The starting design is an antibody Fv, modelled against the Streptomyces immunity protein Imm1. Its heavy chain lies along the target's C-terminal helix, while heavy CDR3 and the light chain gather around a neighboring loop and its flanking strands.

Target sequence: MSTASEVRSLSVCARWHDGLVADLERIAAEITAYVRALDESTTLRHHFRHADEEGGLWYIEAVPDRGELTVIKQAELTSAGQLHRYSWEHLEDEHGGLTDRAIDPEEDPLEAIPVEEFQRVWTR

Starting design: VH: EVQLVQSGAEVKKPGSSVKVSCKASGYTFTQYWISWVRQAPGQGLEWMGEILPGLGLTYYAQKFQGRVTITADESTSTAYMELSSLRSEDTAVYYCARTSQGNYFLFEYWGQGTLVTVSS VL: NFMLTQPHSVSESPGKTVTISCTRSSGSIGSDDVQWYQQRPGSAPTTVIYRNSERPSGVPDRFSGSIDSSSNSASLTISGLKTEDEADYYCQSGDIGSLDTVFGGGTKLTVL

Predicted complex (target, then binder):
């Protein structure tokens, strides 16, 4: 998703009116197919952890995508210990959604982590 | 219904090893983390480590690192905890517990416990 | 990691209310959800409270849980106390930084 901001906006709108919901459902299916293709075709993966301002932790799997890093899996572990997971199988819910903005490890406050550390949280 | 059924009580000598089994039923064994927790007589609960059977991923509490090995056999839906170099302080009831998928630290189901007695 | 501290024992008469405290040594009690387990003699622990205040199905509503930021503690409250409530009670949280599980030391409840 090289234009992640467009995708992000449409995902948020999907829960409103029936007619708008039907259009957004078609767009969500396109997003799902795109992220799924990345997940199924990409071998090089990067994993990051990010501490949020509320004491929770974010765990991210990202892949190279047209010169940027696109998030394909995201686990949000709240400070309370609740786990919310996002991927092409589950793009969003009332707690959040898959980040659709390209990430930049040099500018974003991300710590690189081993895949095993990501998997410990993701598979819970 | 989810069940965790553990092997029977054991009496061991110092310096030996013990391997406790935990047979799971009523759910998809490979998809849930299983933890091992022990309780010395008259004392509290102590987390030892965990495994995800589907991937063989294991994590151990620092206190037990190097002495505990947790394994799983997918074909029998059974998890194992082996504690080596036993001391009298290792006398305890050992429990397996299955964790929640939505509440990271919640132990939802517990085995009946296995008493391991270490005496000379 | 932090520690969870419980009183060693509490006692109370049938029909009365007892409160068992669980005090966190560092960081905020609100930072990590608190679970409570009941363990009767010779039995495995069972969950009576999770996520600070939620009851699993089958747990009577006379069991309640709360947290208090001013004392940095969680509490398990048992009202209408019954003799079958005589057990050991453990609070538990995770340490989100290490992903390790932390248990309180346990409280023996005697129903006189």
């Amino acid at each position: 998703m090289s234009t992640a901001s467009e995708v992000r906006s449409l995902s948020v709108c999907a829960r409103w009116h029936d007619g708008l919901v039907a259009d957004l459902e078609r767009i969500a299916a396109e997003i799902t197919a795109y992220v799924r293709a990345l997940d199924e075709s990409t071998t090089l993966r990067h994993h990051f952890r990010h501490a949020d301002e509320e004491g929770g932790l974010w765990y991210i799997e990202a892949v190279p995508d047209r010169g940027e890093l696109t998030v394909i899996k995201q686990a949000e572990l709240t400070s309370a210990g609740q786990l919310h997971r996002y991927s092409w199988e589950h793009l969003e819910d009332e707690h959040g959604g898959l980040t659709d903005r390209a990430i930049d490890p040099e500018e974003d406050p991300l710590e690189a982590i081993p895949v095993e550390e990501f998997q410990r949280v993701w598979t819970r | 219904e989810v069940q965790l059924v553990q092997s029977g009580a054991e009496v061991k000598k110092p310096g030996s090893s013990v391997k406790v089994s935990c047979k799971a039923s009523g759910y998809t064994f490979t998809q849930y983390w299983i933890s091992w927790v022990r309780q010395a007589p008259g004392q509290g609960l102590e987390w030892m480590g965990e495994i995800l059977p589907g991937l063989g991923l294991t994590y151990y509490a620092q206190k037990f690192q190097g002495r505990v090995t947790i394994t799983a056999d997918e074909s029998t839906s059974t998890a194992y905890m082996e504690l080596s170099s036993l001391r009298s302080e290792d006398t305890a009831v050992y429990y397996c517990a299955r964790t929640s998928q939505g509440n990271y630290f919640l132990f939802e189901y517990w085995g009946q416990g296995t008493l391991v007695t270490v005496s000379s | 990691n932090f520690m969870l501290t419980q009183p060693h024992s509490v006692s109370e008469s049938p029909g009365k209310t007892v409160t068992i405290s669980c005090t966190r040594s560092s960081g905020s009690i609100g930072s990590d959800d608190v679970q409570w387990y009941q363990q009767r003699p010779g039995s495995a622990p069972t969950t009576v409270i999770y996520r600070n205040s939620e009851r699993p199905s089958g747990v009577p509503d006379r069991f309640s849980g709360s947290i208090d930021s001013s004392s940095n503690s969680a509490s398990l409250t048992i009202s209408g106390l019954k003799t079958e409530d005589e057990a050991d009670y453990y609070c538990q949280s995770g340490d989100i930084g290490s992903l390790d599980t932390v248990f309180g030391g346990g409280t023996k409840l005697t129903v006189l």

Residues are numbered sequentially along each chain, not by an antibody scheme. All structures and binding effects here are predictions, and experiments might show something different.

At the helix end, heavy Glu50 forms salt bridges with target Arg120 and Arg124, and heavy Trp33 rests against both arginines. Heavy Tyr104 lies among target Leu77, Val121 and Arg124. Nearby, backbone hydrogen bonds join heavy CDR3 to target Gly81, Leu83 and Arg85, and light CDR1 to target Ala80. Each design below is made from, and compared with, the best so far, called the template.

## Design 1: heavy W33Y/Y104D

The paired substitution W33Y/Y104D in the heavy chain is strongly disfavored by the calculation. In the template, heavy Trp33 covers the two target arginines and hydrogen-bonds to target Thr123, while heavy Tyr104 occupies a partly hydrophobic patch. The variant cannot be placed reliably, so its contacts are unknown. A small, charged aspartate seems a poor match for target Leu77 and Val121, but the two substitutions cannot be judged separately here.

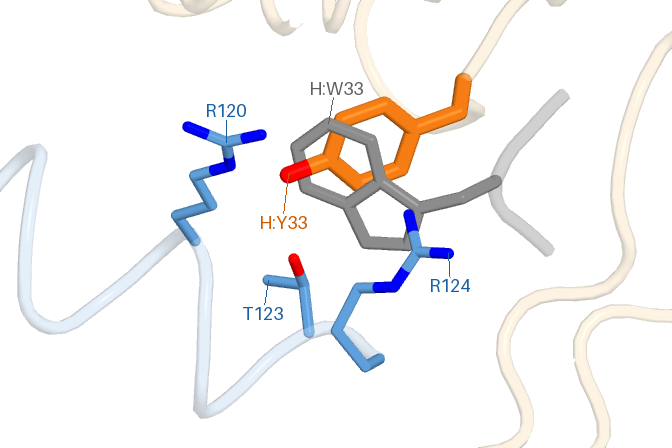
Heavy W33Y beside target Arg120, Thr123 and Arg124, with the old side chain gray, the new one orange and target residues blue. Here and below, any dashes link polar atoms that lie close in one sampled model; only those that persist from model to model count as bonds in the text.

## Design 2: heavy Y59F

With heavy Y59F, computed binding goes down sharply. This CDR2 tyrosine leans on target Arg120 and hydrogen-bonds to the backbone of target Glu116. Phenylalanine keeps the ring but lacks the hydroxyl. No dependable complex emerges, so it is only an inference that this hydrogen bond helps locate the heavy chain on the helix.

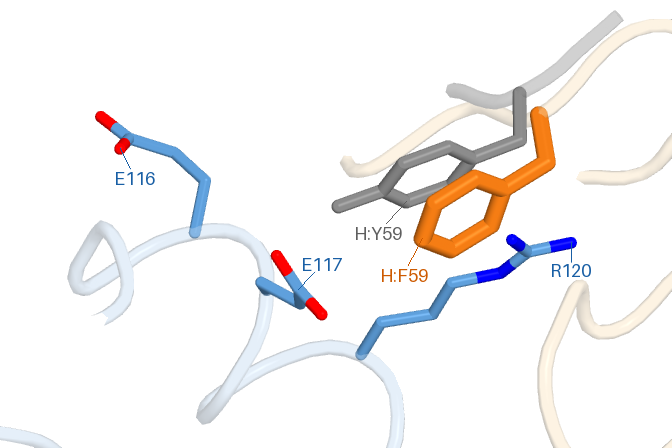
Heavy Y59F, laid onto the template's pose, with target Glu116, Glu117 and Arg120.

## Design 3: light D33I

Light D33I is expected to reduce affinity greatly. Light Asp33, in CDR1, sits against target Ala80, and their backbones share a hydrogen bond. Isoleucine could make that bond in principle, but its branched, nonpolar side chain may fit badly so close to the target loop. The variant's position is too uncertain to check this.

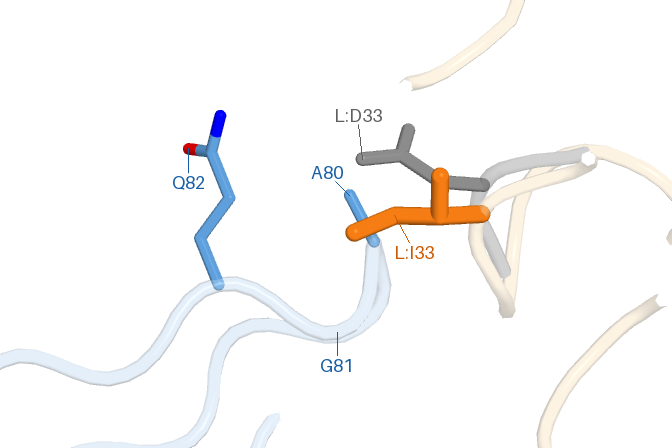
Light D33I, superimposed on the template's pose, with target Ala80, Gly81 and Gln82.

## Design 4: heavy Q101S/Y104F

The design carrying heavy Q101S/Y104F is predicted to bind much more weakly. Both CDR3 residues touch target Arg124 in the template, and their backbones bond to target Arg85 and Gly81, respectively. Shortening one side chain and removing the other's hydroxyl may leave that terminal arginine less well held. There is no trustworthy arrangement to inspect, and neither substitution can take the blame alone.

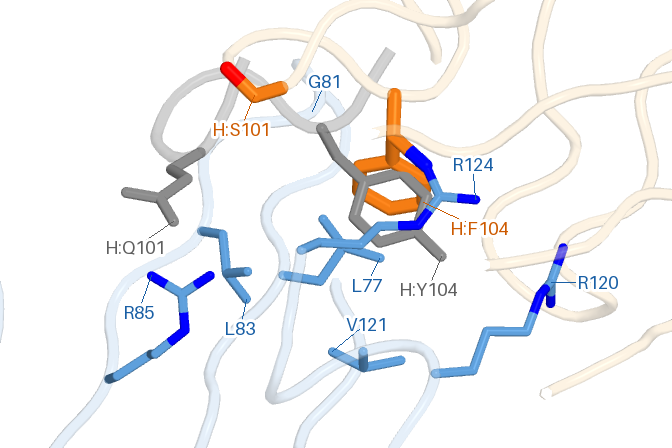
Heavy Q101S/Y104F with target Leu77, Gly81, Leu83, Arg85, Arg120, Val121 and Arg124.

## Design 5: heavy T99D

Computed binding falls steeply with heavy T99D. Heavy Thr99, near the base of CDR3, only grazes target Arg124. An aspartate near an arginine may look attractive, yet the variant has no well-defined placement. Heavy Glu50 already pairs with that arginine, so another carboxylate may pay the cost of shedding water for little return.

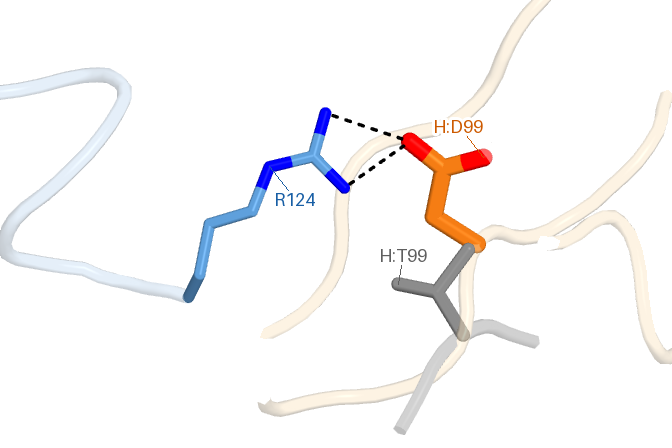
Heavy T99D beside target Arg124.

## Design 6: light D33L

Light D33L is disfavored by the calculation. The modelled complex is too uncertain to show whether the contact and backbone bond with target Ala80 survive. Leucine branches farther from the backbone than isoleucine, so the two results together suggest that losing aspartate's polarity matters, beyond any effect of shape.

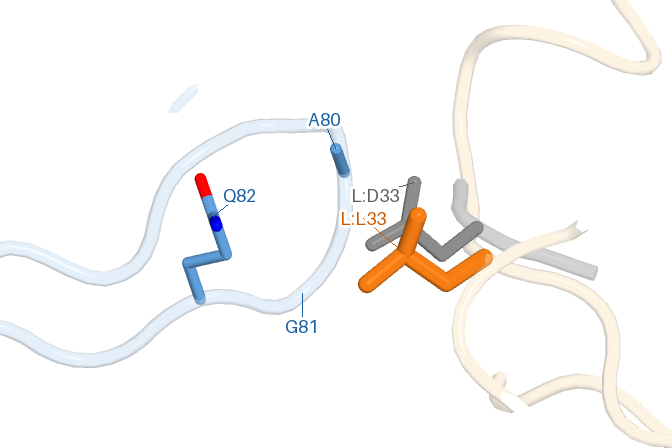
Light D33L with target Ala80, Gly81 and Gln82.

## Design 7: light D32V

Light D32V is expected to enhance affinity, and this design becomes the template. Both aspartate and valine merely brush target Ser79 and Ala80 from this CDR1 position, and light Ile96 loses its contact with target Gly56. These contacts do not explain the gain. Removing a charge or altering the loop's preferred shape might contribute.

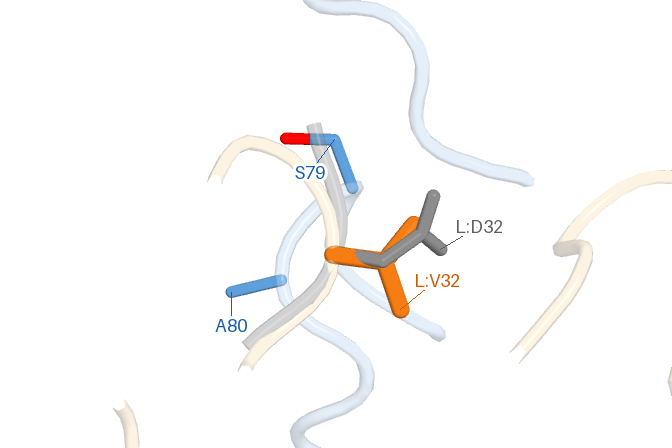
Light D32V beside target Ser79 and Ala80.

## Design 8: heavy L52R

With heavy L52R, the design is predicted to bind much more tightly. The CDR2 leucine simply rests on target Thr123. Arginine preserves that contact and adds hydrogen bonds to the threonine's side chain and backbone, while heavy Leu55 also comes to lie against it. The end of a helix exposes carbonyl oxygens, which probably suits a long hydrogen-bond donor. Heavy L52R joins light D32V in the template.

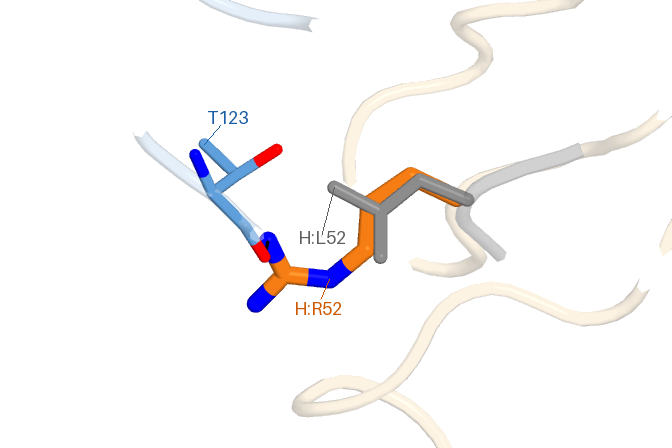
Heavy L52R beside target Thr123.

## Design 9: heavy Y104F

When heavy Y104F is made alone, computed binding goes down. Phenylalanine retains the packing against target Leu77, Val121 and Arg124, along with the backbone bond to target Gly81. However, the tyrosine's side-chain hydrogen bond to target Arg124 gives way to one from the antibody backbone. The ring appears sufficient for packing, while the hydroxyl probably adds a useful polar partner near the target arginines.

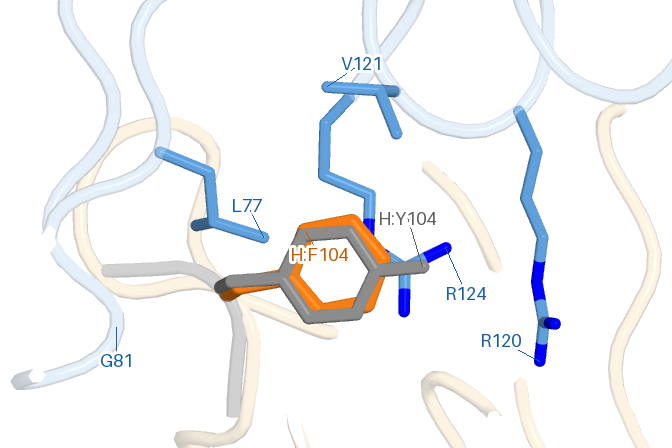
Heavy Y104F with target Leu77, Gly81, Arg120, Val121 and Arg124.

## Design 10: heavy S100Y

The calculation strongly disfavors heavy S100Y. The CDR3 serine has only marginal contact with target Arg124, and tyrosine finds no consistent partner on the target. Meanwhile, heavy Gln101 loses its backbone bond to target Arg85, and light Arg51 loses contact with target Gln82. The bulky ring probably displaces its neighbors, illustrating how a residue can matter while scarcely touching the target.

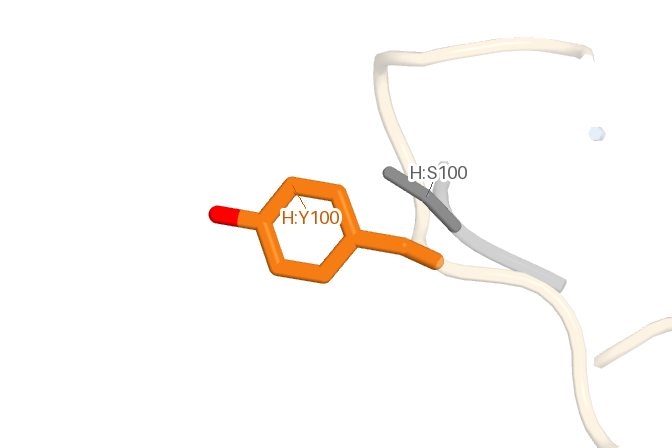
Heavy S100Y, with no target residue close enough to draw.

## Design 11: light S98E

Light S98E leaves computed binding about the same and is not carried forward. Serine and glutamate both make only glancing contact with target Arg120 from light CDR3. No salt bridge appears, so simply placing an opposite charge in the neighborhood seems insufficient.

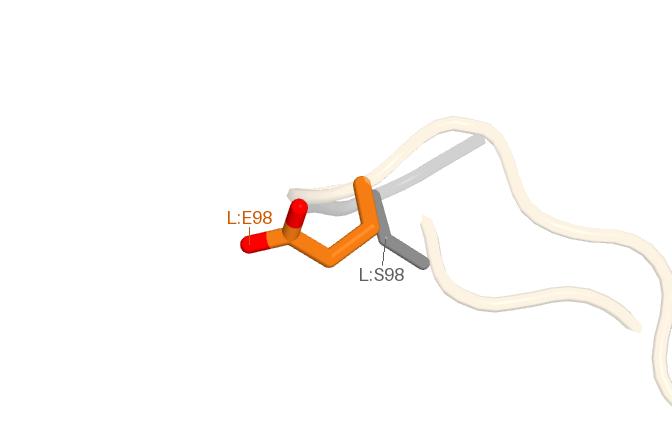
Light S98E, with no target residue near enough to be shown.

## Design 12: light D33F

A large reduction in affinity is expected from light D33F. Phenylalanine keeps the aspartate's interactions with target Ala80 and spreads onto target Gly81 and Gln82. Light Val32 also closes on target Ala80, and the backbone of heavy Gly102 bonds to target Gln82. In exchange, heavy Phe105 loses target Gly81 and light Arg51 loses target Gln82. The new ring seems to take surface from other antibody residues, and like isoleucine and leucine it removes a polar group. Added contacts need not improve an interface.

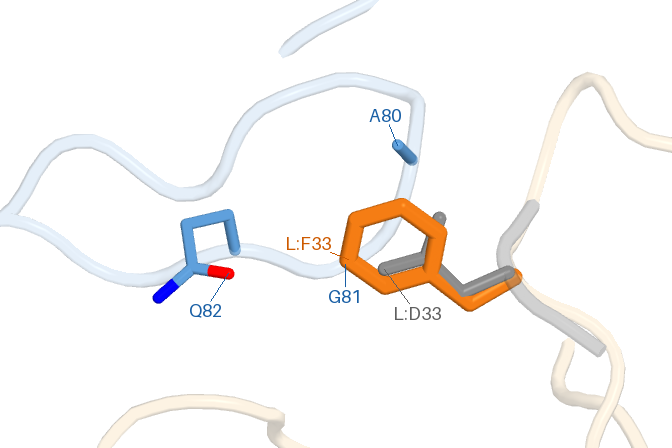
Light D33F with target Ala80, Gly81 and Gln82.

## Design 13: heavy N103L

The heavy N103L design is predicted to bind more weakly. The CDR3 asparagine skims target Gly81 and Gln82, whereas leucine presses against the glutamine, and light Arg51 loses its own contact there. A nonpolar side chain may be a poorer neighbor for this amide than the arginine it seems to displace.

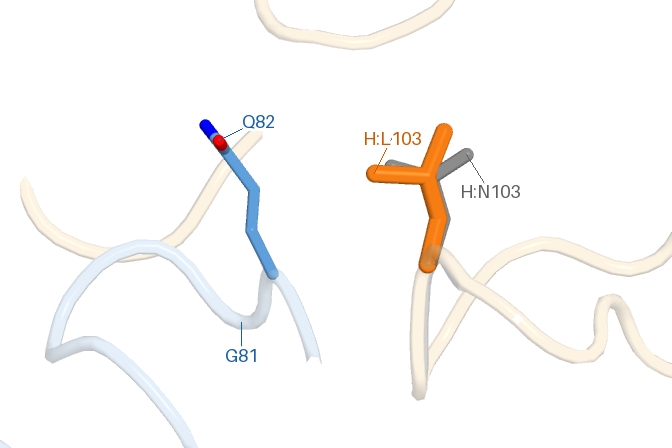
Heavy N103L beside target Gly81 and Gln82.

## Design 14: light S31L

Predicted affinity is essentially unchanged by light S31L, so the template keeps serine. In the current template, this CDR1 residue only lightly touches target Ser79 and Ala80, and leucine does the same. The larger side chain apparently finds little surface to bury.

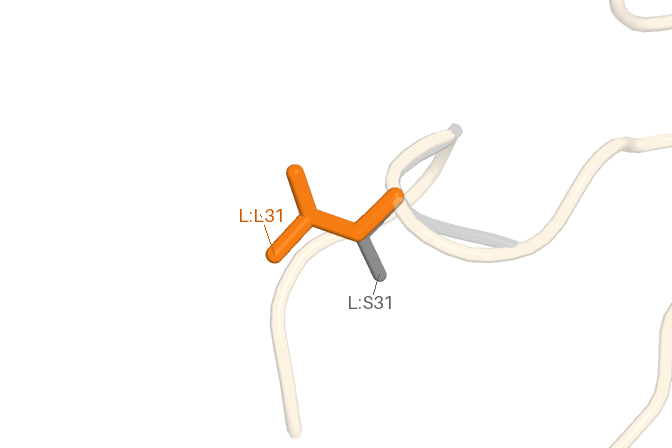
Light S31L, with no target residue within drawing range.

## Design 15: light L99Q

Light L99Q sends computed binding far down. The leucine in light CDR3 lies against target Arg120. Glutamine gives up that contact and hydrogen-bonds to target Tyr59 instead. Arginine has a hydrocarbon stem as well as a charged tip, and nonpolar support for it appears to be worth more here than the new bond.

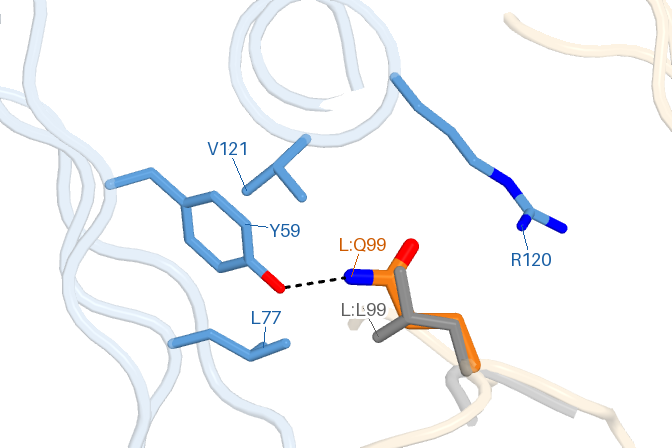
Light L99Q with target Tyr59, Leu77, Arg120 and Val121.

## Design 16: heavy T99M/N103D

Heavy T99M/N103D is favored by the calculation, and both substitutions enter the template. Methionine lies against target Arg124, which threonine hardly reaches, while aspartate remains at the fringe of target Gly81 and Gln82, as asparagine does. Heavy Tyr104 now bonds to target Arg124 through its backbone rather than its side chain. Fuller packing around the arginine is a plausible cause, but the added negative charge could also help, and neither substitution is tested alone.

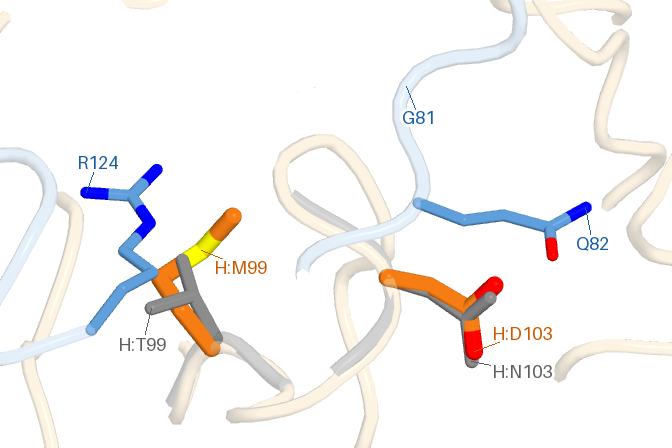
Heavy T99M/N103D with target Gly81, Gln82 and Arg124.

## Design 17: heavy W33Y/Q101D

With heavy W33Y/Q101D, computed binding holds roughly level, and the template stays as it is. Heavy Tyr33 keeps tryptophan's hydrogen bond to target Thr123 and contact with target Arg124, but rests on the threonine instead of target Arg120. Heavy Asp101 retains the backbone bond to target Arg85 while losing the packing against target Arg124.

Elsewhere, heavy Leu57 trades target Glu116 for Thr123, heavy Tyr59 gains a bond to the backbone of target Arg120, and heavy Arg52 loses its bond to the threonine's side chain. These gains and losses may cancel, though either substitution alone could behave differently.

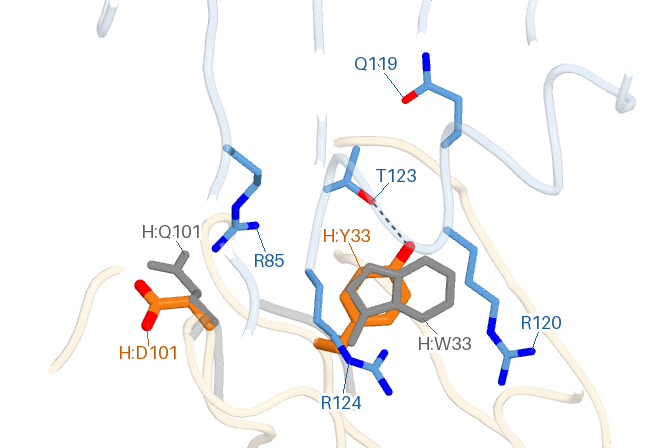
Heavy W33Y/Q101D with target Arg85, Gln119, Arg120, Thr123 and Arg124.

## The final design and what Imm1 favors

Design 16 is the best overall, combining light D32V with heavy L52R/T99M/N103D. It is predicted to bind much more tightly than the starting design, and its interface is modelled with confidence.

Final design: VH: EVQLVQSGAEVKKPGSSVKVSCKASGYTFTQYWISWVRQAPGQGLEWMGEIRPGLGLTYYAQKFQGRVTITADESTSTAYMELSSLRSEDTAVYYCARMSQGDYFLFEYWGQGTLVTVSS VL: NFMLTQPHSVSESPGKTVTISCTRSSGSIGSVDVQWYQQRPGSAPTTVIYRNSERPSGVPDRFSGSIDSSSNSASLTISGLKTEDEADYYCQSGDIGSLDTVFGGGTKLTVL

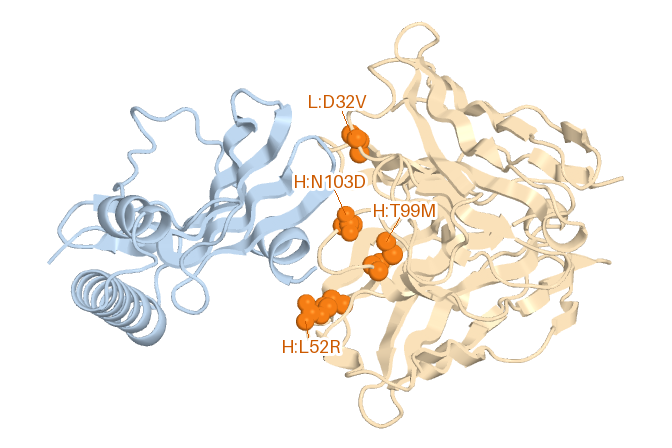
The whole final complex, with the target pale blue, the antibody pale orange and side chains that differ from the start as orange spheres.

The predictions favor a binder that surrounds target Arg120 and Arg124 with both charge and packing. Heavy Glu50 supplies the salt bridges, while heavy Trp33, heavy Met99 and light Leu99 supply aromatic or aliphatic surface. Tyrosine is preferred over phenylalanine at heavy 59 and 104, where the final design's hydroxyls reach the backbone of target Glu116 and the side chain of target Arg120, respectively. At heavy 52, a long donor such as arginine suits target Thr123.

Along target Ala80 to Arg85, the predictions favor backbone pairing with heavy CDR3 and light CDR1, without crowding. That means a small residue at heavy 100, a compact polar one at heavy 103, valine over aspartate at light 32, and aspartate at light 33, which hydrogen-bonds to target Gln82 in the final model. Light 31 and 98 tolerate the substitutions tried, without predicted benefit. The changes to avoid, according to the calculation, are hydrophobic residues at light 33, aspartate at heavy 99, glutamine at light 99, and substitutions that separate light Arg51 from target Gln82.